# Substitutions in a minibinder against an Fe2OG dioxygenase domain-containing protein

The binder covered a largely hydrophobic surface of an Fe2OG dioxygenase domain-containing protein, spanning an exposed strand edge and neighbouring helices bordered by charged residues. All structures and binding effects described here were computed, not measured.

Target sequence: MSAALPRKIFPPLFNRYEGGEAFGYHVDNAVRGISGTAERVRTDLSATLFFSEPDSYDGGVLGIDDTYGPRAVKLPAGHMVLYPGTSLHKVNPVTRGARVSSFFWMQSLVREDSQRALLLDMDVAIQRLNQDAAGHPSIVQLTGIYHNLLRRWVDV

Starting binder, 66 residues: RESRVRIRARREGDKYVLTLEMEVDGKKTTRKIASDDLEEAAEQLVLFLAILVSKYPVVAPVSFPN

A model of the two together, with the target as the first chain:
């Protein structure tokens, strides 16, 4: 049984940085076409899967600069980081060893970044209320509002 | 900071069940996505991950089944 990828996931690409190689700050293309098909993927979510152990190379830090400030990412092999496709990001020079990674994009059913942020804040608030006051009648009401907002904002 | 997520997939009867174990601000929670259609389950997973990344990057270990 192989899992079929949703049509809104861009097939993973691979990259190798070594010998001082880097990639300066940039934002990825907003839409990418899947080669050999008529499918296009809006790059709402960016993913990087690390294959090199962090102690096997120097530098190569993934810098992500988004609305909540800069983040530095260098993960163990077999770990993946997910971040908004709208983020400025870079890869610092790899000055020893090699940084091998895979990267790809995914399209979200909710298009607007600001709408996703509101949904997150509401989801977190509902989860905290449920943990602190299980059975509170507002939990059901707020959960209903969350899903009705989601229903309004989903772009199928 | 980042949100940490572990994702497990299994078949339960006629359904695909994705279990997301999350750690957000030091609090651990679990969310399940169940569908009889793998593509639908994957779309729900992507939507939820896209929602999660709006505040912090999400870190997930990836394991390959044997």
């Amino acid at each position: 049984m192989s899992a079929a990828l949703p049509r809104k996931i861009f097939p993973p690409l691979f990259n190798r940085y070594e010998g001082g190689e880097a990639f300066g700050y940039h934002v990825d293309n907003a839409v990418r076409g899947i080669s050999g098909t008529a499918e296009r993927v809006r790059t709402d979510l960016s993913a990087t899967l690390f294959f090199s152990e962090p102690d096997s190379y120097d530098g190569g830090v993934l810098g992500i600069d988004d609305t909540y400030g800069p983040r530095a990412v260098k993960l163990p092999a077999g770990h993946m980081v997910l971040y908004p496709g709208t983020s400025l990001h870079k890869v610092n020079p790899v000055t020893r060893g090699a940084r091998v990674s895979s990267f790809f994009w995914m399209q979200s059913l909710v298009r607007e970044d600001s709408q996703r942020a509101l949904l997150l804040d509401m989801d977190v608030a509902i989860q905290r209320l449920n943990q602190d006051a299980a059975g509170h009648p507002s939990i059901v009401q707020l959960t209903g509002i969350y899903h009705n907002l989601l229903r309004r904002w989903v772009d199928v | 900071r980042e949100s940490r997520v572990r994702i497990r997939a299994r078949r339960e009867g006629d359904k695909y069940v994705l279990t997301l174990e999350m750690e957000v601000d030091g609090k651990k929670t679990t969310r399940k996505i169940a569908s009889d259609d793998l593509e639908e389950a994957a779309e729900q997973l992507v939507l939820f991950l896209a929602i999660l990344v709006s505040k912090y990057p999400v870190v997930a270990p990836v394991s390959f089944p044997n």

The binder's helix lay against target L45, M106, L109 and R116, while its fourth strand paired with the backbone of target M80 and L82. Each variant was made from, and compared with, the best design so far, termed the incumbent.

## L49M and L52K

These helix substitutions were predicted to impair binding severely. Binder L49 had rested on target L82, while L52 only grazed target L120. The variant could not be placed reliably; altered packing or a new charge near a hydrophobic surface may have been responsible.

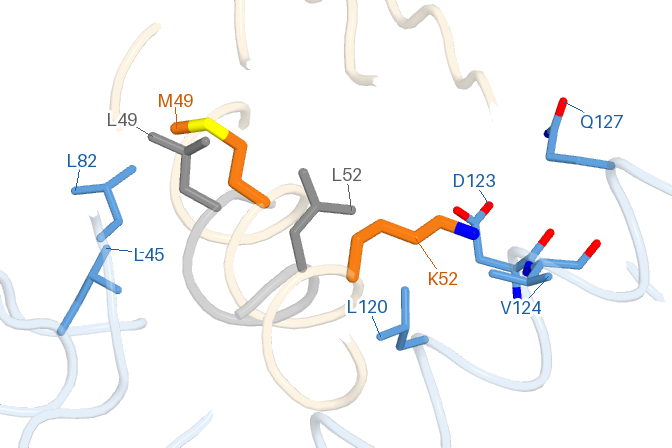
L49M and L52K overlaid on the earlier pose near target L82 and L120, with old side chains gray, new ones orange and target residues blue. In every panel, a dashed line is a polar contact in that particular model; the text counts only contacts that most of the models share.

## E43R and Y56F

E43R in the helix and Y56F in the following loop gave a much poorer predicted binder. E43 had only brushed target L109, and Y56 target Y68 and R71. Such marginal contacts did not explain why no dependable pose emerged.

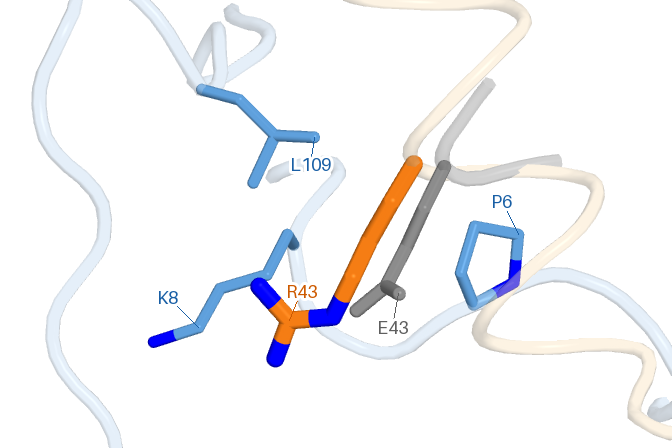
E43R beside target P6, K8 and L109.

## Q44M and P57I

Combining Q44M in the helix with P57I in the fourth strand was predicted to improve binding, and both were carried forward. Position 44 made no lasting target contact before or after. P57 had lain against target Y68 and R71, whereas I57 met I64 and R71. Isoleucine suits strands and may have fitted this hydrophobic site better, although its effect was not isolated. Elsewhere, binder E2 gained a salt bridge to target R71.

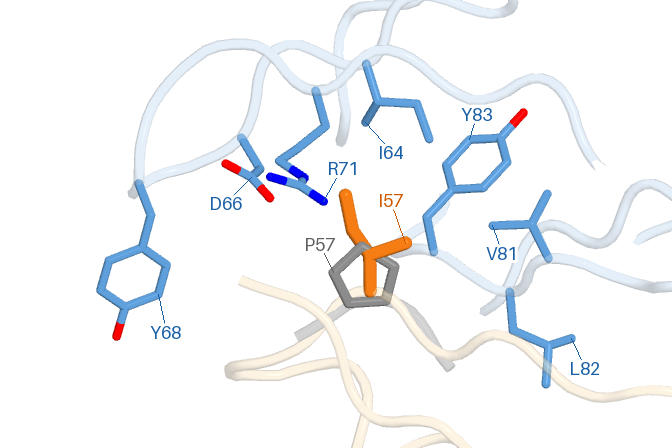
P57I among target I64, Y68, R71 and Y83.

## A42I and I51L

The helix pair A42I and I51L yielded a better predicted binder, which became the incumbent. Both positions kept their partners: target P6 for residue 42, and target R116, L119 and L120 for residue 51. Binder E2 lost its salt bridge. A closer hydrophobic fit at either site could account for the gain.

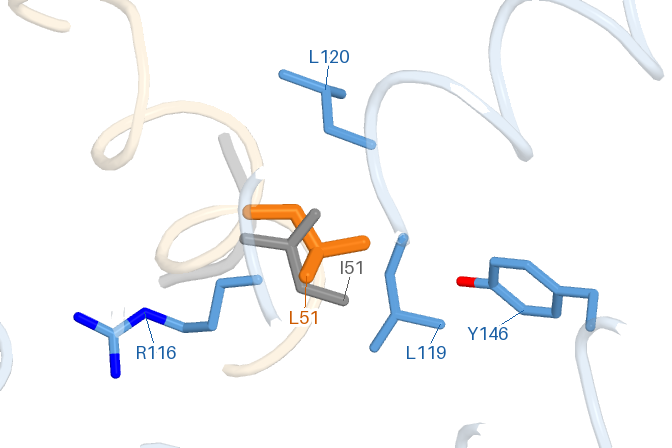
I51L with target R116, L119, L120 and Y146.

## R1Y and A60R

With R1Y at the N-terminus and A60R in the fourth strand, the variant was a far poorer predicted binder. R1 and A60 had made backbone hydrogen bonds to target R71 and M80, respectively. No reliable pose was found, perhaps because arginine brought a charge beside target M80 and L82.

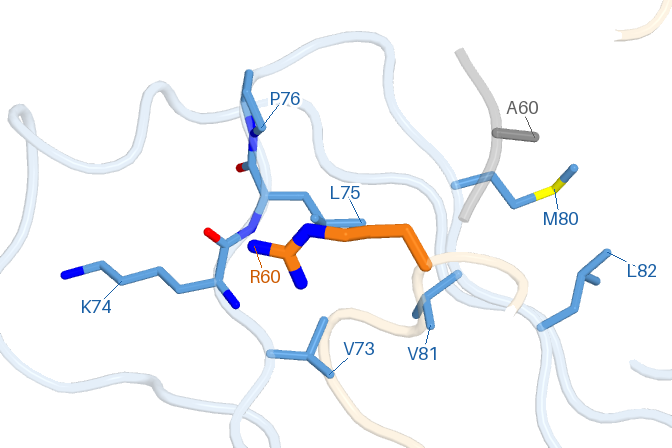
A60R overlaid on the earlier pose near target L75, M80 and L82.

## R31M and A60V

These substitutions in the third and fourth strands were predicted to impair binding greatly. Methionine could not preserve the salt bridge from binder R31 to target D123, and valine added a branch close to the backbone that paired with target M80. Either might have mattered, but the variant's placement was uncertain.

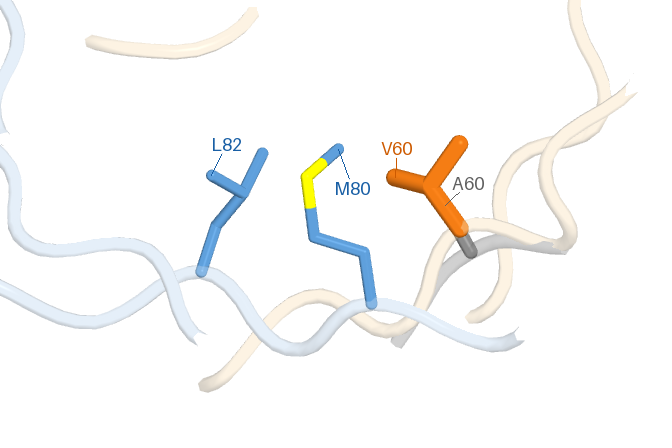
A60V next to target M80 and L82.

## L47H and A60L

L47H in the helix and A60L in the fourth strand were predicted to improve binding, and both were retained. H47 kept leucine's contacts with target L109 and L150, lost V110 and added a hydrogen bond to Y146. Binder L60 preserved the backbone bond to target M80 while its longer side chain reached M80 and L82. The new polar contact, the added packing or both may have helped.

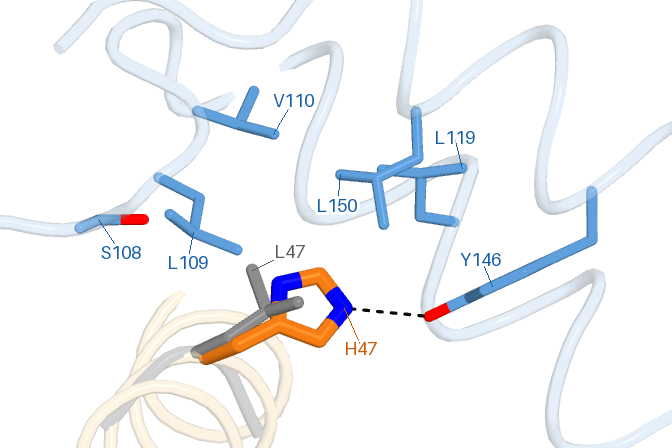
L47H among target L109, V110, Y146 and L150.

## R1E and L51Y

A much poorer predicted binder resulted from N-terminal R1E with L51Y in the helix. Residue 1 lost its backbone bond to target R71. Y51 kept leucine's partners and hydrogen-bonded to target Y146, but the pose shifted, and binder H47 lost its contacts with target Y146 and L150. The larger ring may have displaced its neighbour.

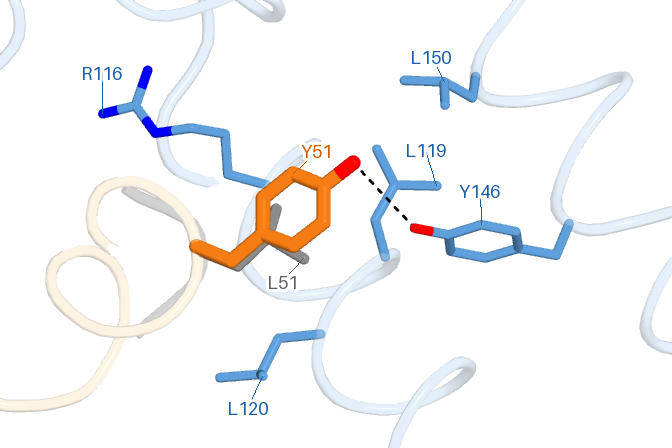
L51Y beside target L119, L120, Y146 and L150.

## K55G and P61G

Introducing K55G in the helix and P61G in the fourth strand was predicted to impair binding sharply. K55 had covered target A117 and L120 and formed a salt bridge with D121; binder P61 had rested on target H79. The glycines retained only glancing contacts and probably made the backbone more flexible.

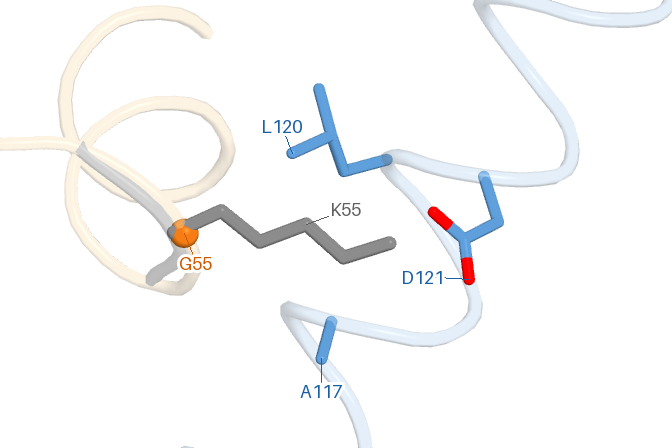
K55G opposite target A117, L120 and D121.

## E39D and E43G

These helix substitutions left predicted binding about the same, and the incumbent stood. Unlike E39, which had no stable partner, D39 formed a salt bridge with target R7. However, G43 gave up glutamate's contact with target L109, and binder I42 parted from target P6. Gains and losses may have cancelled.

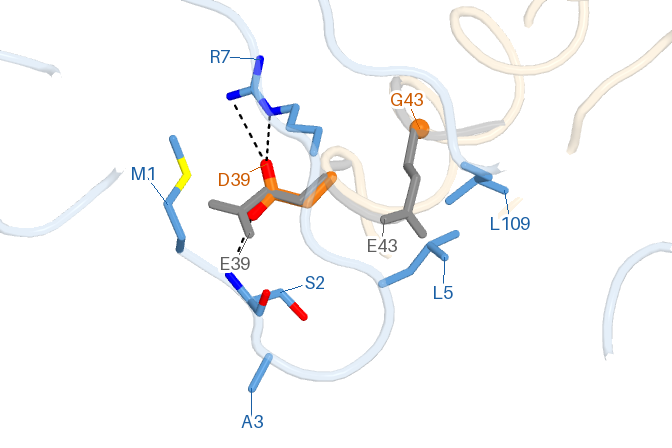
E39D and E43G near target R7 and L109.

## A50P and L51V

The adjacent helix substitutions A50P and L51V produced a far poorer predicted binder. A50 had sat against target L45, and L51 against target R116, L119 and L120. Proline disrupts helical hydrogen bonding and valine has less reach than leucine, either of which could explain the absence of a credible pose.

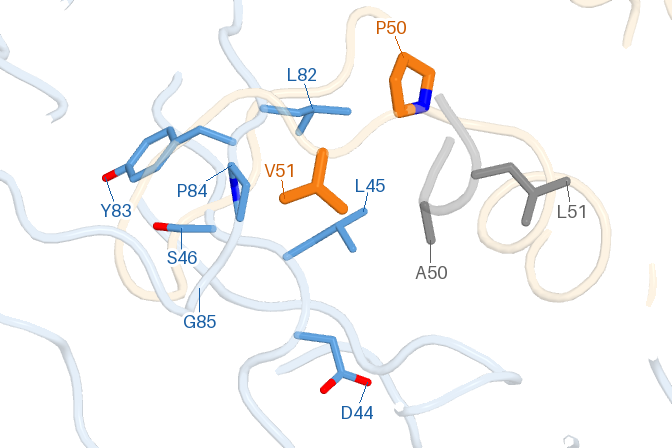
A50P and L51V overlaid on the earlier pose near target L45, L82 and P84.

## V46A and L52N

Together, V46A and L52N in the helix were predicted to impair binding markedly. V46 had contacted target M106, while L52 only skirted target L120. The variant had no well-defined pose. Both changes removed hydrophobic surface that may have supported the interface or the binder's own fold.

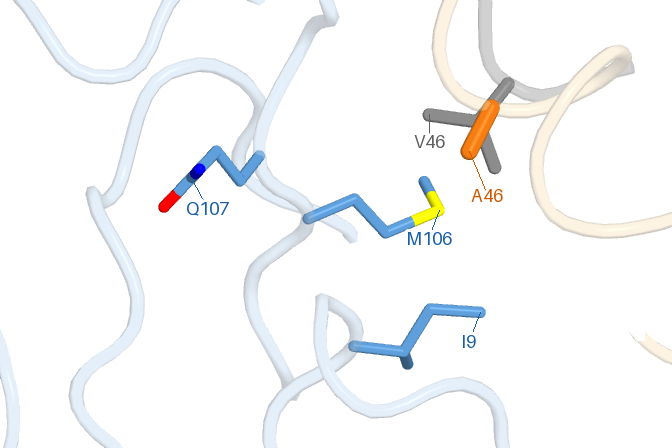
V46A overlaid on the earlier pose near target I9, M106 and Q107.

## L49H and L60D

Pairing L49H in the helix with L60D in the fourth strand gave a much poorer predicted binder. Both leucines had touched target L82, and L60 also target M80. No trustworthy pose was obtained, plausibly because burying polar or charged groups on this patch was costly.

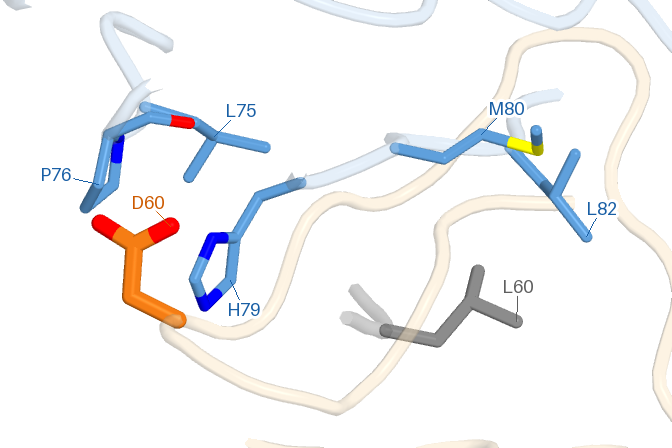
L60D overlaid on the earlier pose near target L75, M80 and L82.

## D25L and S54D

D25L in a loop and S54D in the helix were predicted to impair binding substantially. L25 lost aspartate's salt bridge to target R128. D54 gained one to target R116, but replaced a serine that had nestled against R116 and A117 and hydrogen-bonded to the latter's backbone. Binder E43 and K55 also lost packing contacts. The new charge pair apparently could not compensate.

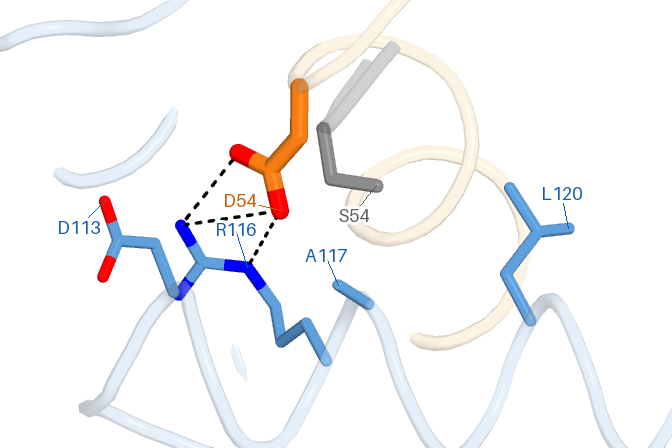
S54D among target D113, R116, A117 and L120.

## H47L and L60Y

The helix reversion H47L, with L60Y in the fourth strand, made a far poorer predicted binder. Leucine could not reproduce the hydrogen bond to target Y146, and tyrosine may have been too bulky beside target M80 and L82. Because earlier designs had accommodated L47, Y60 was the likelier reason that no reliable pose formed.

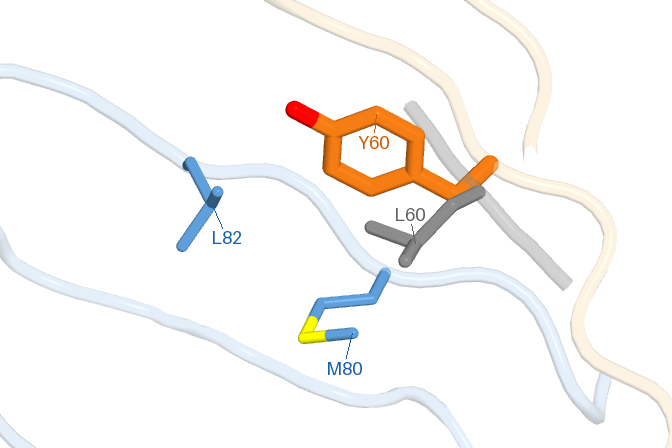
L60Y against target M80 and L82.

## L49M and L51E

In the helix, L49M with L51E was predicted to impair binding severely. L49 had contacted target L82, and L51 target R116, L119 and L120. The variant's placement was unresolved. A carboxylate probably suited the target leucines poorly, although M49, never tested alone, may also have contributed.

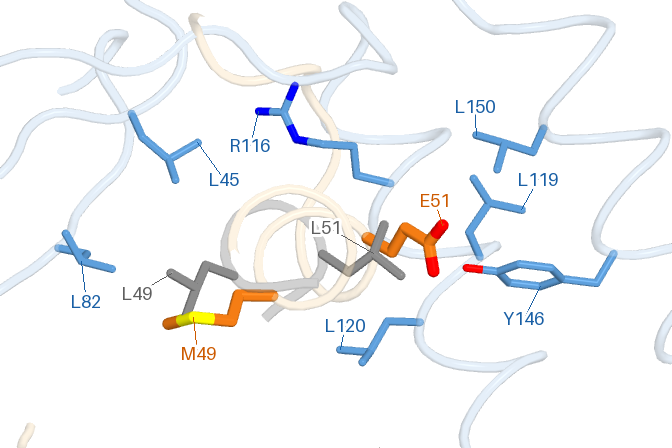
L49M and L51E overlaid on the earlier pose near target L82, R116, L119 and L120.

## The design with A42I, Q44M, L47H, I51L, P57I and A60L

The best design carried these six substitutions. It was a far better predicted binder than the starting design, with a confidently modelled interface.

Final sequence: RESRVRIRARREGDKYVLTLEMEVDGKKTTRKIASDDLEEAIEMLVHFLALLVSKYIVVLPVSFPN

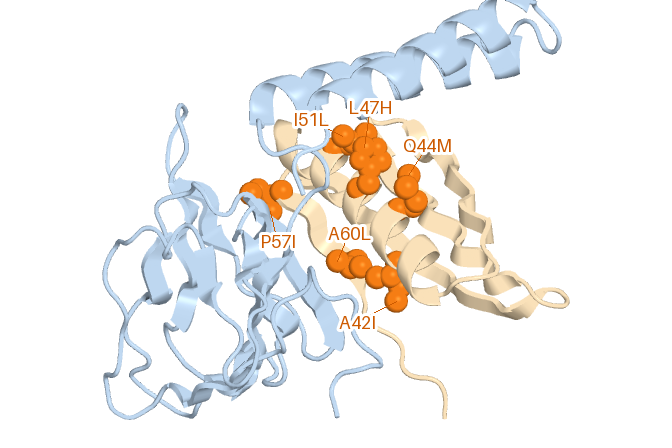
The whole final complex, with the target pale blue, the binder pale orange and side chains that differ from the start as orange spheres.

The predictions favored a helix with a mostly aliphatic face: binder I42 on target P6, V46 on M106, L49 and V53 on L82, and L51 on L119 and L120. Small residues fitted at binder positions 50 and 54, while histidine at 47 combined packing with a hydrogen bond to target Y146.

Along the strand edge, they favored backbone pairing from binder V58, L60 and V62 to target L82, M80 and G78, supported by isoleucine at binder position 57 and proline at 61. At the rim, binder D25, R31 and K55 supplied charges complementary to target R128, D123 and D121.

Because substitutions came in pairs, individual liabilities remained inferences. The predictions argued against polar replacements at binder position 52, against charged, aromatic or valine replacements at 51 and 60, and against proline within the helix, glycine at 55 and 61, or removal of the rim's three salt bridges.